The target is a bacterial Pleckstrin homology domain-containing protein from Actinomycetota.

Target sequence: MATITLHDGILAVRFTRFEKLAGLVRDLAVPVSSIVAARVEPDGLRAVRGLRAPGLGLPFVRKIGTWRSRAGSSLVSVRRGQPALVLNLTGAKYRQVVVGLDDPASYVDRLQV

Starting antibody Fv, with each chain numbered sequentially: VH: QVQLVQSGAEVKKPGSSVKVSCKASGGSINDFVISWVRQAPGQGLEWMGWILPKYDLTNYAQKFQGRVIITADESSNTAYMELNSLKSEDTAVYYCAKHEYKEIPITIPDESTPLDIWGQGTMVTVSS VL: DIVLTQTPLSLPVSLGDQASISCRSSQSLLHSNGYTYIHWYLQKPGQSPKLLIYKVSNRYSGVPDRFSGSGSGTDFTLKISRVEAEDLGVYFCSQSLPEMRFTFGAGTKLELK

In silico complex, binder last:
């Protein structure tokens, strides 16, 4: 399961080895100032939009990787039955980050976006 | 014990570039944020930017944006600062300094010590 | 950019005197995480700066207890209860907000009368 850390105004998204291999993704760090919105999506699988780049996309089960759309790319790691933290970014490689977490609401409160 | 050892003094002509190195020992550079701070003779301290080598993430002071390039090489455990288009007012001692970077849950107290270890400084003289 | 204004710029003392140095910030240095990001450094002649106090009042390892920091919001003070010869040099306040974008005060030279 991916994890999120916040230290000295830097938010980092850490993927497990499995997620990196299956989703062809790397760990990401962004300044908090690049986060323009943060929200909870109750069903993380439904938060993912666009066309999947090479990665993992098991319908109704799990999505890991990059999803592309006209609005930009989304970095995704979500699974069935898990809420997700959704971060909208500016000035970054990804327009959006969608990560399944046990308590995404605590991150929204902490980021105060 | 973490130590930062910088490259030696340099004399440069206006319009040229300088690249100063900062080698860490006693710890991995990936556990640090490395800042570069300069001090003109008889003047105060001026922050130039930092790098978080683990993510190759940089942040530059607006004054130096476009002229400074901060990089790191994990295999040599070394950070670099390159300053381009040198002018006489760039004559200064250039320091690297570290800030500990910890990936901890947001609920854990922030006990980090900002810029707690400094290199010995590198004098860069720009003269025609 | 956050501007730090130090006073005085020069502080002549006799050994054994109490010394007090002020630092005023153009903005609050209180972060939403509850910490206040003001720090104090000493630079002795011919040496690199050395950390003395971080986050208002925390003494760095090896710093004598005659050094103390205080303040809140925008107004901060470094005190030395009994000045010793090894305390002579230039004192800088510094802030690390936002996202470790350090700025420094102009410095206060602590020197013998």
């Amino acid at each position: 399961m991916a994890t999120i850390t916040l230290h000295d105004g830097i938010l980092a998204v850490r993927f497990t080895r499995f997620e990196k291999l299956a989703g062809l993704v790397r760990d990401l760090a962004v300044p908090v100032s690049s986060i323009v919105a943060a929200r909870v999506e109750p069903d993380g699988l439904r938060a993912v939009r666009g066309l999947r780049a090479p990665g993992l996309g098991l319908p109704f089960v799990r999505k890991i990787g990059t999803w592309r759309s006209r609005a930009g790319s989304s970095l995704v790691s979500v699974r069935r039955g898990q809420p997700a933290l959704v971060l909208n970014l500016t000035g970054a490689k990804y327009r959006q980050v969608v990560v399944g977490l046990d308590d995404p609401a605590s991150y929204v409160d902490r980021l105060q976006v | 014990q973490v130590q930062l050892v910088q490259s030696g003094a340099e004399v440069k002509k206006p319009g040229s570039s300088v690249k100063v190195s900062c080698k860490a020992s006693g710890g991995s550079i990936n556990d640090f944020v490395i800042s570069w701070v300069r001090q003109a003779p008889g003047q105060g301290l001026e922050w130039m930017g930092w790098i978080l080598p683990k993510y190759d993430l940089t942040n530059y002071a607006q004054k130096f944006q476009g002229r400074v390039i901060i990089t790191a090489d994990e295999s040599s455990n070394t950070a670099y600062m390159e300053l381009n288009s040198l002018k006489s007012e760039d004559t200064a001692v250039y320091y690297c300094a570290k800030h500990e970077y910890k990936e901890i849950p947001i609920t854990i107290p922030d006990e980090s010590t900002p810029l707690d270890i400094w290199g010995q400084g590198t004098m860069v003289t720009v003269s025609s | 950019d956050i501007v730090l204004t130090q006073t005085p710029l020069s502080l002549p003392v006799s050994l054994g005197d109490q010394a007090s140095i002020s630092c005023r910030s153009s903005q609050s240095l209180l972060h939403s995480n509850g910490y206040t990001y003001i720090h104090w450094y000493l630079q002795k002649p011919g040496q690199s700066p050395k950390l003395l106090i971080y986050k208002v009042s925390n003494r760095y390892s090896g710093v004598p207890d005659r050094f103390s920091g205080s303040g809140s919001g925008t107004d901060f003070t470094l005190k030395i209860s009994r000045v010793e010869a090894e305390d002579l040099g230039v004192y800088f306040c510094s802030q690390s907000l936002p996202e470790m974008r350090f700025t420094f005060g102009a410095g206060t030279k602590l020197e013998l009368k």

All structures and effects here are computed, not measured, and come from comparing predicted complexes.

## Variant 1

VH Leu52Tyr + VH Ile106Arg + VL Glu99Gln. Leu52 grazes target Ile10, Ile106 packs against target Leu6 and Arg110, and Glu99 hydrogen-bonds to the target's Ser33 and Val32 backbone. Predicted affinity falls, and no reliable complex emerges. Arginine beside target Arg110 or a weaker hydrogen-bond acceptor at VL 99 could be responsible. The starting design remains the reference.

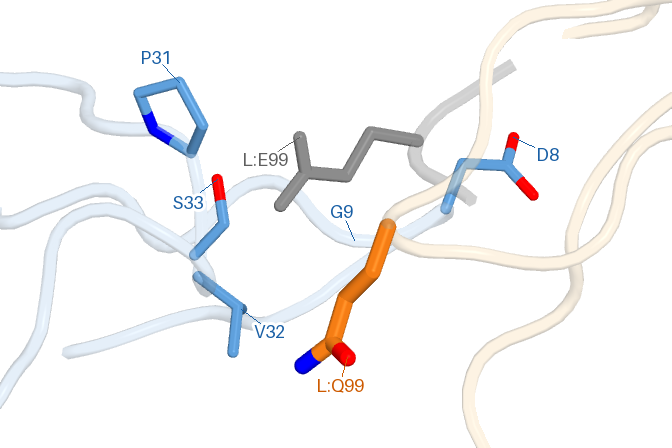
VL Glu99Gln, overlaid on the earlier pose near target Pro31, Val32 and Ser33, with the old side chain gray, the new orange and target residues blue. Only one of the repeated predictions is pictured each time, with dashes for its possible hydrogen bonds; the text counts only contacts that most of the models share.

## Variant 2

VH Glu103Val + VH Asp110Gly. Glu103 lies against target Thr5 and forms a salt bridge with target Arg14, while Asp110 sits near the like-charged target Asp8. The pair is predicted to impair binding and leaves the pose uncertain. Valine cannot make that salt bridge, and glycine may loosen CDR-H3.

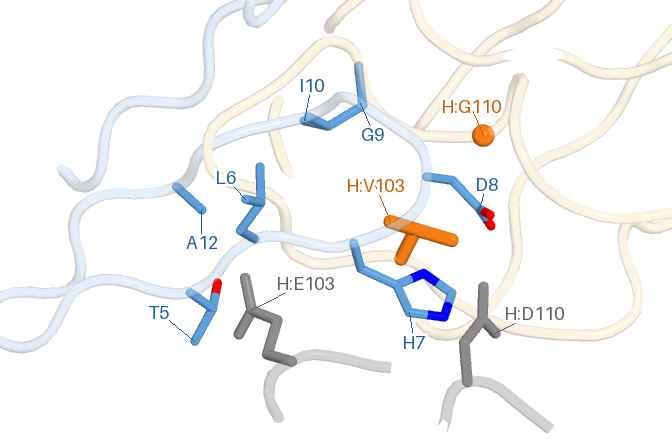
VH Glu103Val + VH Asp110Gly, overlaid on the earlier pose near target Thr5, His7 and Asp8.

## Variant 3

VH Glu100Pro + VH Ile108Glu. Glu100 only brushes target His7 and Asp8, and Ile108 has no consistent contact. Predicted affinity rises, making this the reference. The Pro100 backbone hydrogen-bonds to target His7, Glu108 just reaches target Arg110, and VH Ile106 gains a backbone hydrogen bond with target Ile4. Proline may stiffen the loop while removing an acid near target Asp8.

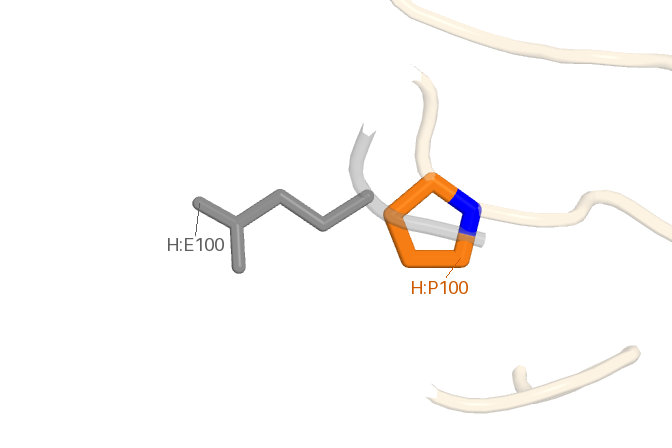
VH Glu100Pro, with no target residue close enough to be drawn.

## Variant 4

VH Tyr55Gln replaces a CDR-H2 ring resting on target Asp27, Leu28 and Ala29. Predicted affinity falls sharply, with no dependable pose. A flexible amide is probably a poor substitute for a broad, flat ring against this strand.

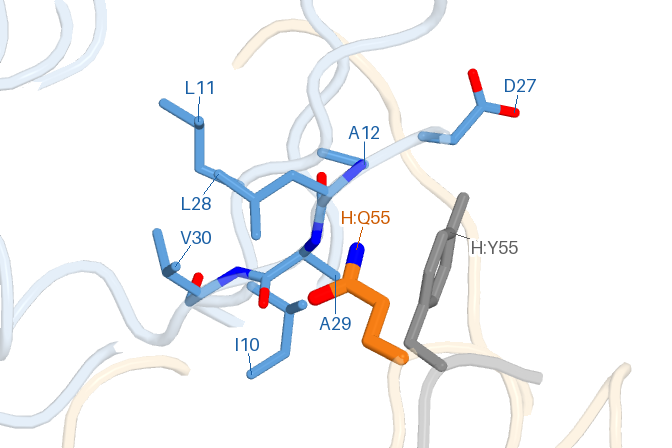
VH Tyr55Gln, overlaid on the earlier pose near target Asp27, Leu28 and Ala29.

## Variant 5

VL Glu99Tyr changes the residue that packs against target Gly9 and Pro31 and hydrogen-bonds to the Ser33 side chain and the backbone of Val32 and Ser33. It is expected to be a much weaker binder, and the model cannot place it confidently. Exposed backbone amides at the start of a helix favor a carboxylate, which a bulky ring presumably cannot imitate.

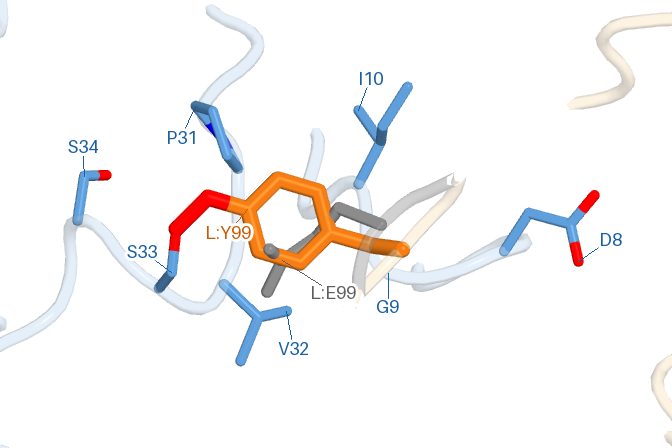
VL Glu99Tyr beside target Gly9, Pro31, Val32 and Ser33.

## Variant 6

VH Leu57Ile + VH Asp110Leu. Leu57 packs against target Ile10, Ala29 and Pro31, and Asp110 now hydrogen-bonds to the backbone of target Asp8. Predicted affinity is far lower, and the pose is unresolved. Leucine cannot supply that hydrogen bond, and beta-branched isoleucine may fit the patch poorly.

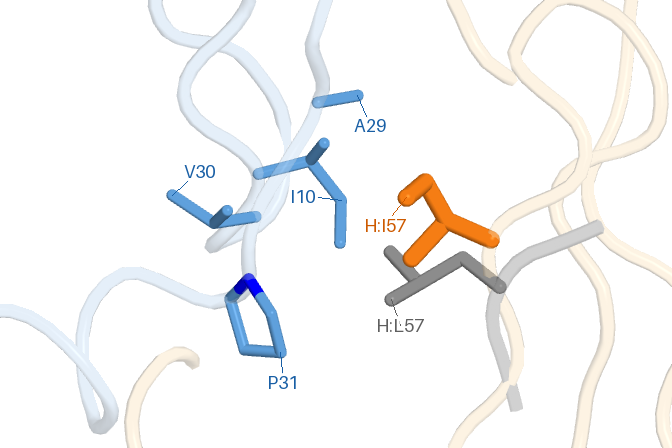
VH Leu57Ile beside target Ile10, Ala29 and Pro31.

## Variant 7

VH Tyr101Arg + VH Asp110Asn. Tyr101 leans on target His7, and Asp110 bonds to the target Asp8 backbone. Together they are predicted to impair binding severely, yielding no trustworthy complex. Asparagine removes a potential repulsion from target Asp8, but is also a weaker hydrogen-bond acceptor, which may matter more.

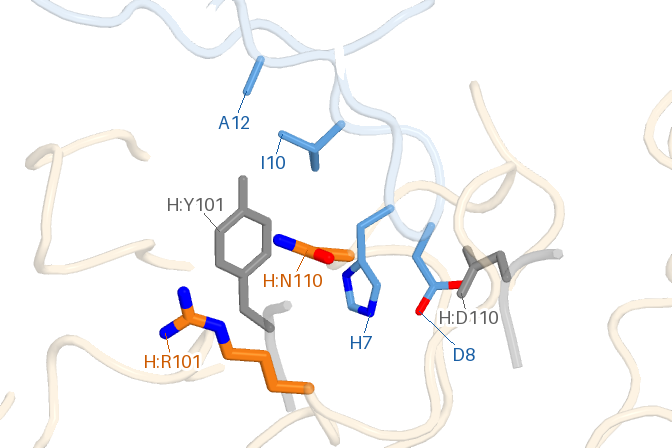
VH Tyr101Arg + VH Asp110Asn, overlaid on the earlier pose near target His7 and Asp8.

## Variant 8

VH Tyr55Asp + VL Ser32Thr. Tyr55 covers target Asp27 through Ala29, whereas Ser32 only skims target Arg110 and Gln112. Predicted affinity falls steeply, and no clear pose remains. The likelier cause is VH 55, which loses its ring and brings an acid near target Asp27.

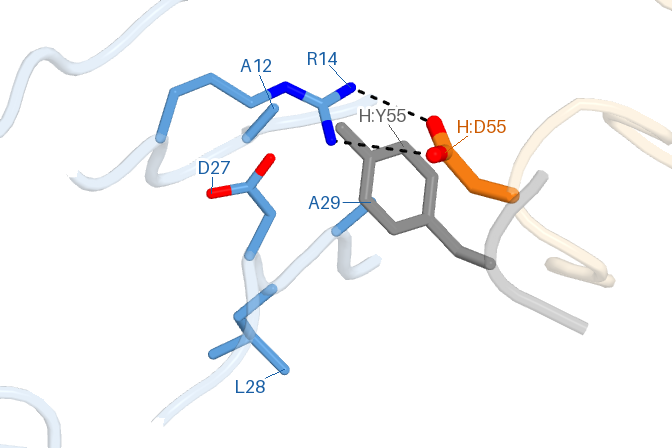
VH Tyr55Asp near target Arg14, Asp27 and Ala29.

## Variant 9

VH His99Asn + VH Ile104Lys. His99 hydrogen-bonds to target Asp8, and Ile104 pairs backbone to backbone with target Leu6. This is expected to be a stronger binder and becomes the reference. Lys104 keeps the backbone bond, while Asn99 makes only glancing contact with target His7 and Asp8. These contacts do not explain the gain.

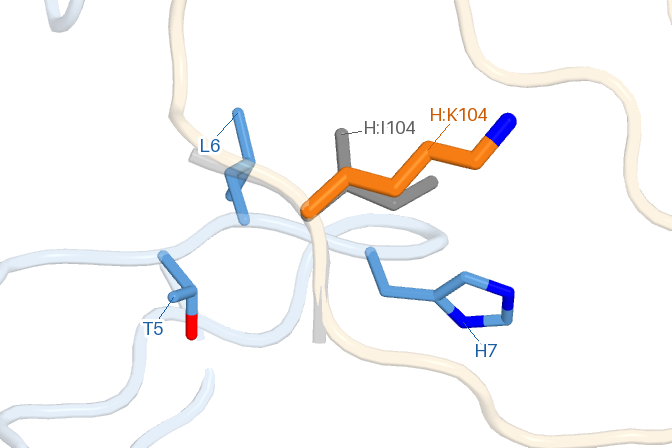
VH Ile104Lys beside target Thr5, Leu6 and His7.

## Variant 10

VH Tyr101Arg + VH Thr107Asp. Tyr101 rests on target His7 and Thr107 on target Arg110. Predicted affinity is about unchanged, so the reference stays. Arg101 still packs against His7, Asp107 hardly reaches Arg110, and VH Glu103 trades packing on target Thr5 for a hydrogen bond. Arginine's tolerance here points to VH Asp110Asn as the problem in variant 7, although the backgrounds differ.

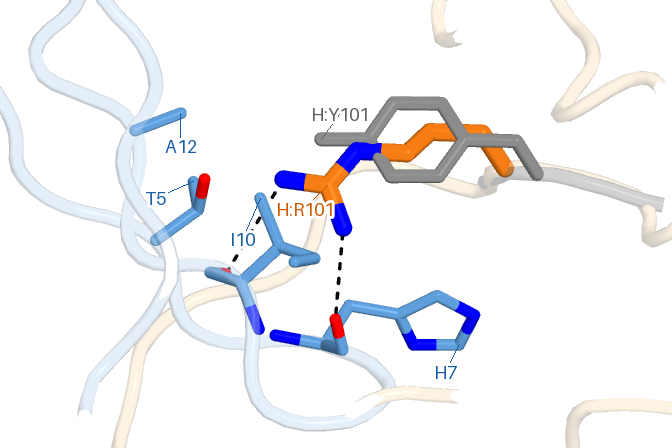
VH Tyr101Arg near target Thr5 and His7.

## Variant 11

VH Lys104Ile + VL Met100Leu. Lys104 pairs with the target Leu6 backbone, and Met100 packs against target Asp8 and Ile10. Predicted affinity holds roughly level, and neither mutation is kept. Ile104 retains the backbone bond and adds packing on target His7, while Leu100 keeps Asp8 but loses Ile10. VH 104 seems to work mainly through its backbone.

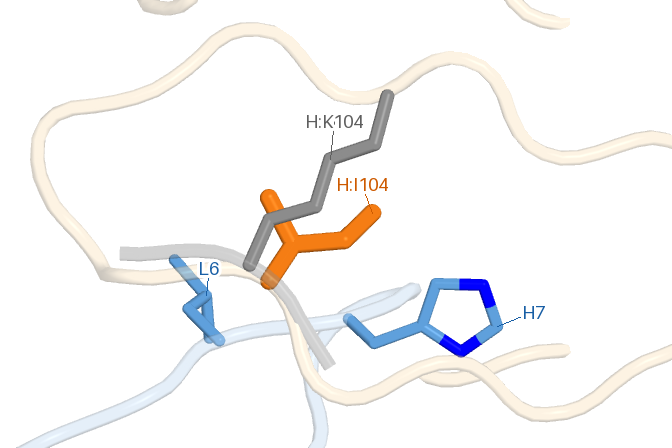
VH Lys104Ile beside target Leu6 and His7.

## Variant 12

VH Trp50Phe + VH Lys54Asp. Trp50 packs against target Ile10, and Lys54 sits near the like-charged target Arg14. Predicted affinity is lower. Asp54 does form a salt bridge with Arg14, but Phe50 scarcely reaches Ile10. The lost hydrophobic contact may outweigh the new charge pair.

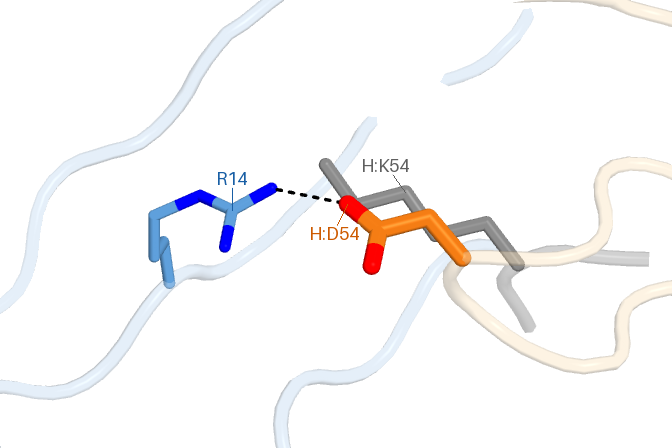
VH Lys54Asp beside target Arg14.

## Variant 13

VH Leu57Gly removes the side chain lying across target Ile10, Ala29, Val30 and Pro31. It is predicted to impair binding greatly, with no convincing pose. This nonpolar patch apparently needs filling, and variant 6 hints that shape matters too.

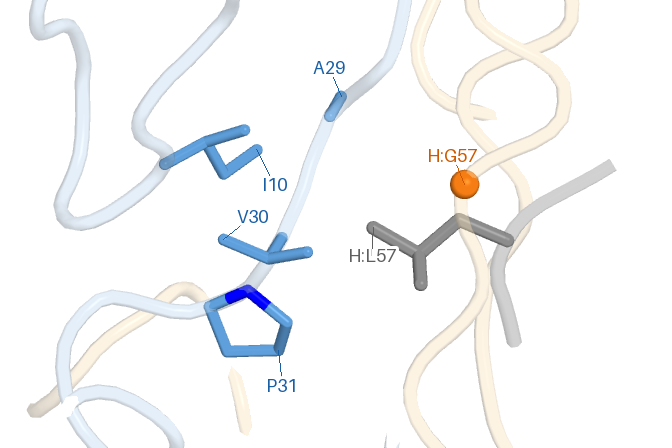
VH Leu57Gly near target Ile10, Ala29, Val30 and Pro31.

## Variant 14

VH Tyr55Gly + VH Thr107Ser. Tyr55 spans target Ala12 and Asp27 through Ala29, and Thr107 touches target Arg110. Predicted affinity falls, though the complex holds together. Gly55 just grazes Ala29, and Ser107 has no lasting contact. New contacts, including VH Lys54 on target Arg14, seem insufficient to replace the lost packing.

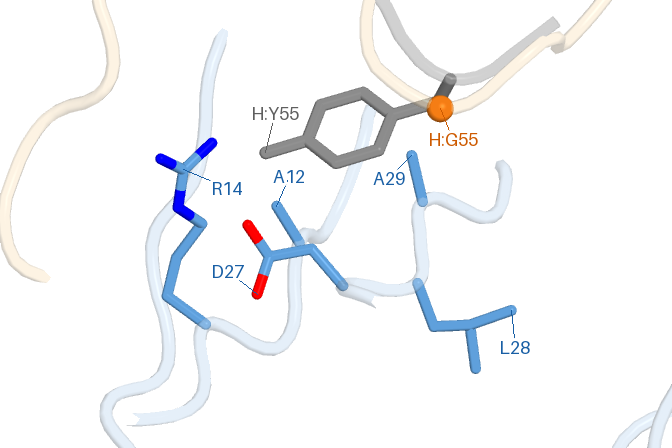
VH Tyr55Gly near target Ala12, Asp27 and Ala29.

## Variant 15

VH Tyr55Leu + VL Met100Ile. Tyr55 covers that same strand surface, and Met100 contacts target Asp8 and Ile10. This is expected to be a far weaker binder, without a reliable pose. Hydrophobicity alone may not suffice at VH 55, where an ill-fitting side chain could cost more than none, but branching at VL 100 may also contribute.

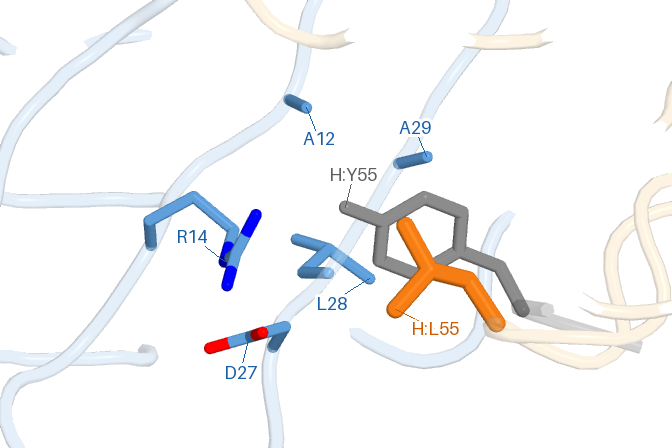
VH Tyr55Leu near target Ala12, Asp27 and Ala29.

## Variant 16

VH Lys102His + VL His31Gln + VL Pro98Trp. Lys102 brushes target His7, and neither VL residue makes steady contact. The trio is predicted to improve binding and becomes the reference. The His102 backbone hydrogen-bonds to target His7, while Gln31 and Trp98 stay clear of the target. VH Glu103 and Glu108 gain hydrogen bonds to target Thr5 and Arg110, respectively. CDR-H3 may be better seated, though no single mutation can be credited.

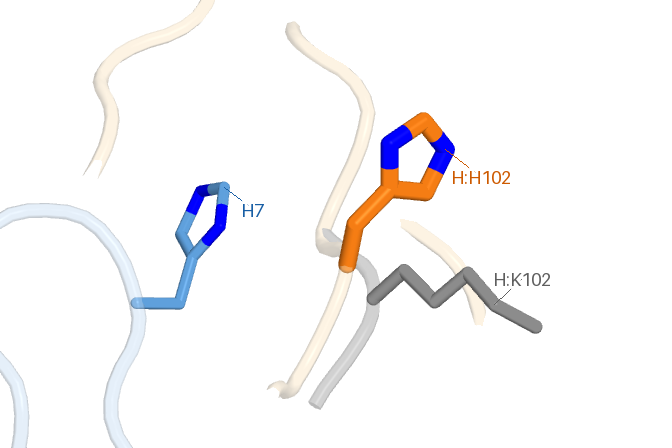
VH Lys102His beside target His7.

## Variant 17

VL Met100Phe changes the side chain lying against target Asp8 and Ile10. Predicted affinity is higher, and the mutation is kept. Phe100 retains both contacts, adds target His7 and hydrogen-bonds to Asp8 through its backbone. VL Trp98 now packs against Asp8, and VL Glu99 pairs with its backbone. The ring probably fills this space more completely, settling CDR-L3 against the target's turn.

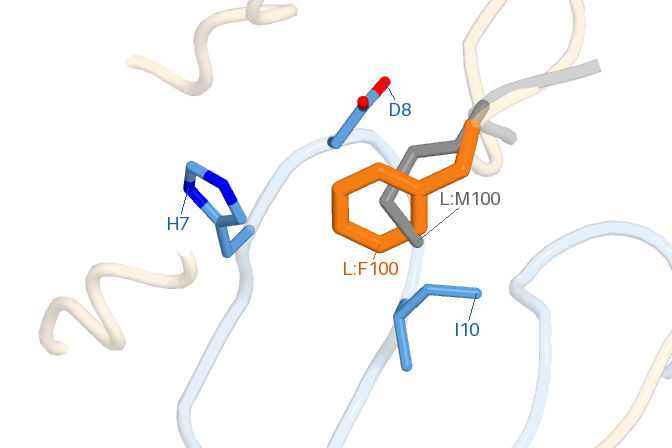
VL Met100Phe beside target His7, Asp8 and Ile10.

## What the predictions favor

Variant 17 is the best overall, with a confidently modelled interface and far higher predicted affinity than the start. It carries VH His99Asn + Glu100Pro + Lys102His + Ile104Lys + Ile108Glu and VL His31Gln + Pro98Trp + Met100Phe.

Final sequence: VH: QVQLVQSGAEVKKPGSSVKVSCKASGGSINDFVISWVRQAPGQGLEWMGWILPKYDLTNYAQKFQGRVIITADESSNTAYMELNSLKSEDTAVYYCAKNPYHEKPITEPDESTPLDIWGQGTMVTVSS VL: DIVLTQTPLSLPVSLGDQASISCRSSQSLLQSNGYTYIHWYLQKPGQSPKLLIYKVSNRYSGVPDRFSGSGSGTDFTLKISRVEAEDLGVYFCSQSLWEFRFTFGAGTKLELK

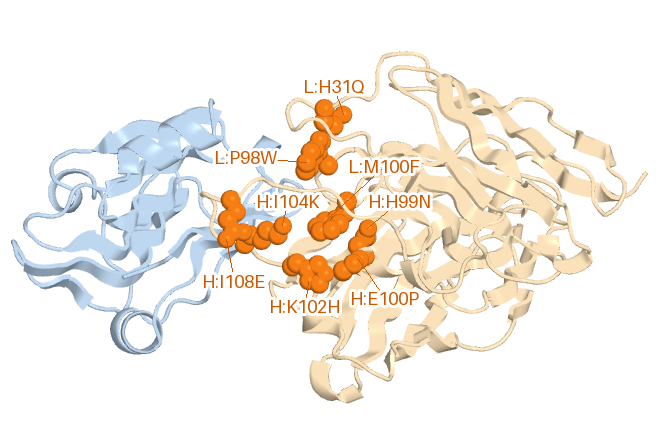
The final complex, with the target pale blue, the binder pale orange and side chains that differ from the start as orange spheres.

The predictions favor an aromatic ring at VH 55 over target Ala12 and Asp27 through Ala29, leucine at VH 57 over target Ile10 and Pro31, and probably tryptophan at VH 50. In CDR-L3, they favor glutamate at VL 99 for target Val32 and Ser33, and phenylalanine at VL 100 against target His7, Asp8 and Ile10.

CDR-H3 grips the target's first strand largely through backbone hydrogen bonds, with some side-chain freedom at VH 101 and 104. VH Glu103 facing target Arg14, hydrophobic VH Ile106 against target Leu6, Tyr107 and Leu111, and VH Asp110 bonding to the target's Asp8–Gly9 backbone all look worth keeping, though each was changed only alongside other mutations.

The changes to avoid are losing the ring at VH 55, emptying VH 57, putting bulk in place of the VL 99 carboxylate, and giving up packing or hydrogen bonds just to remove a like-charge pair.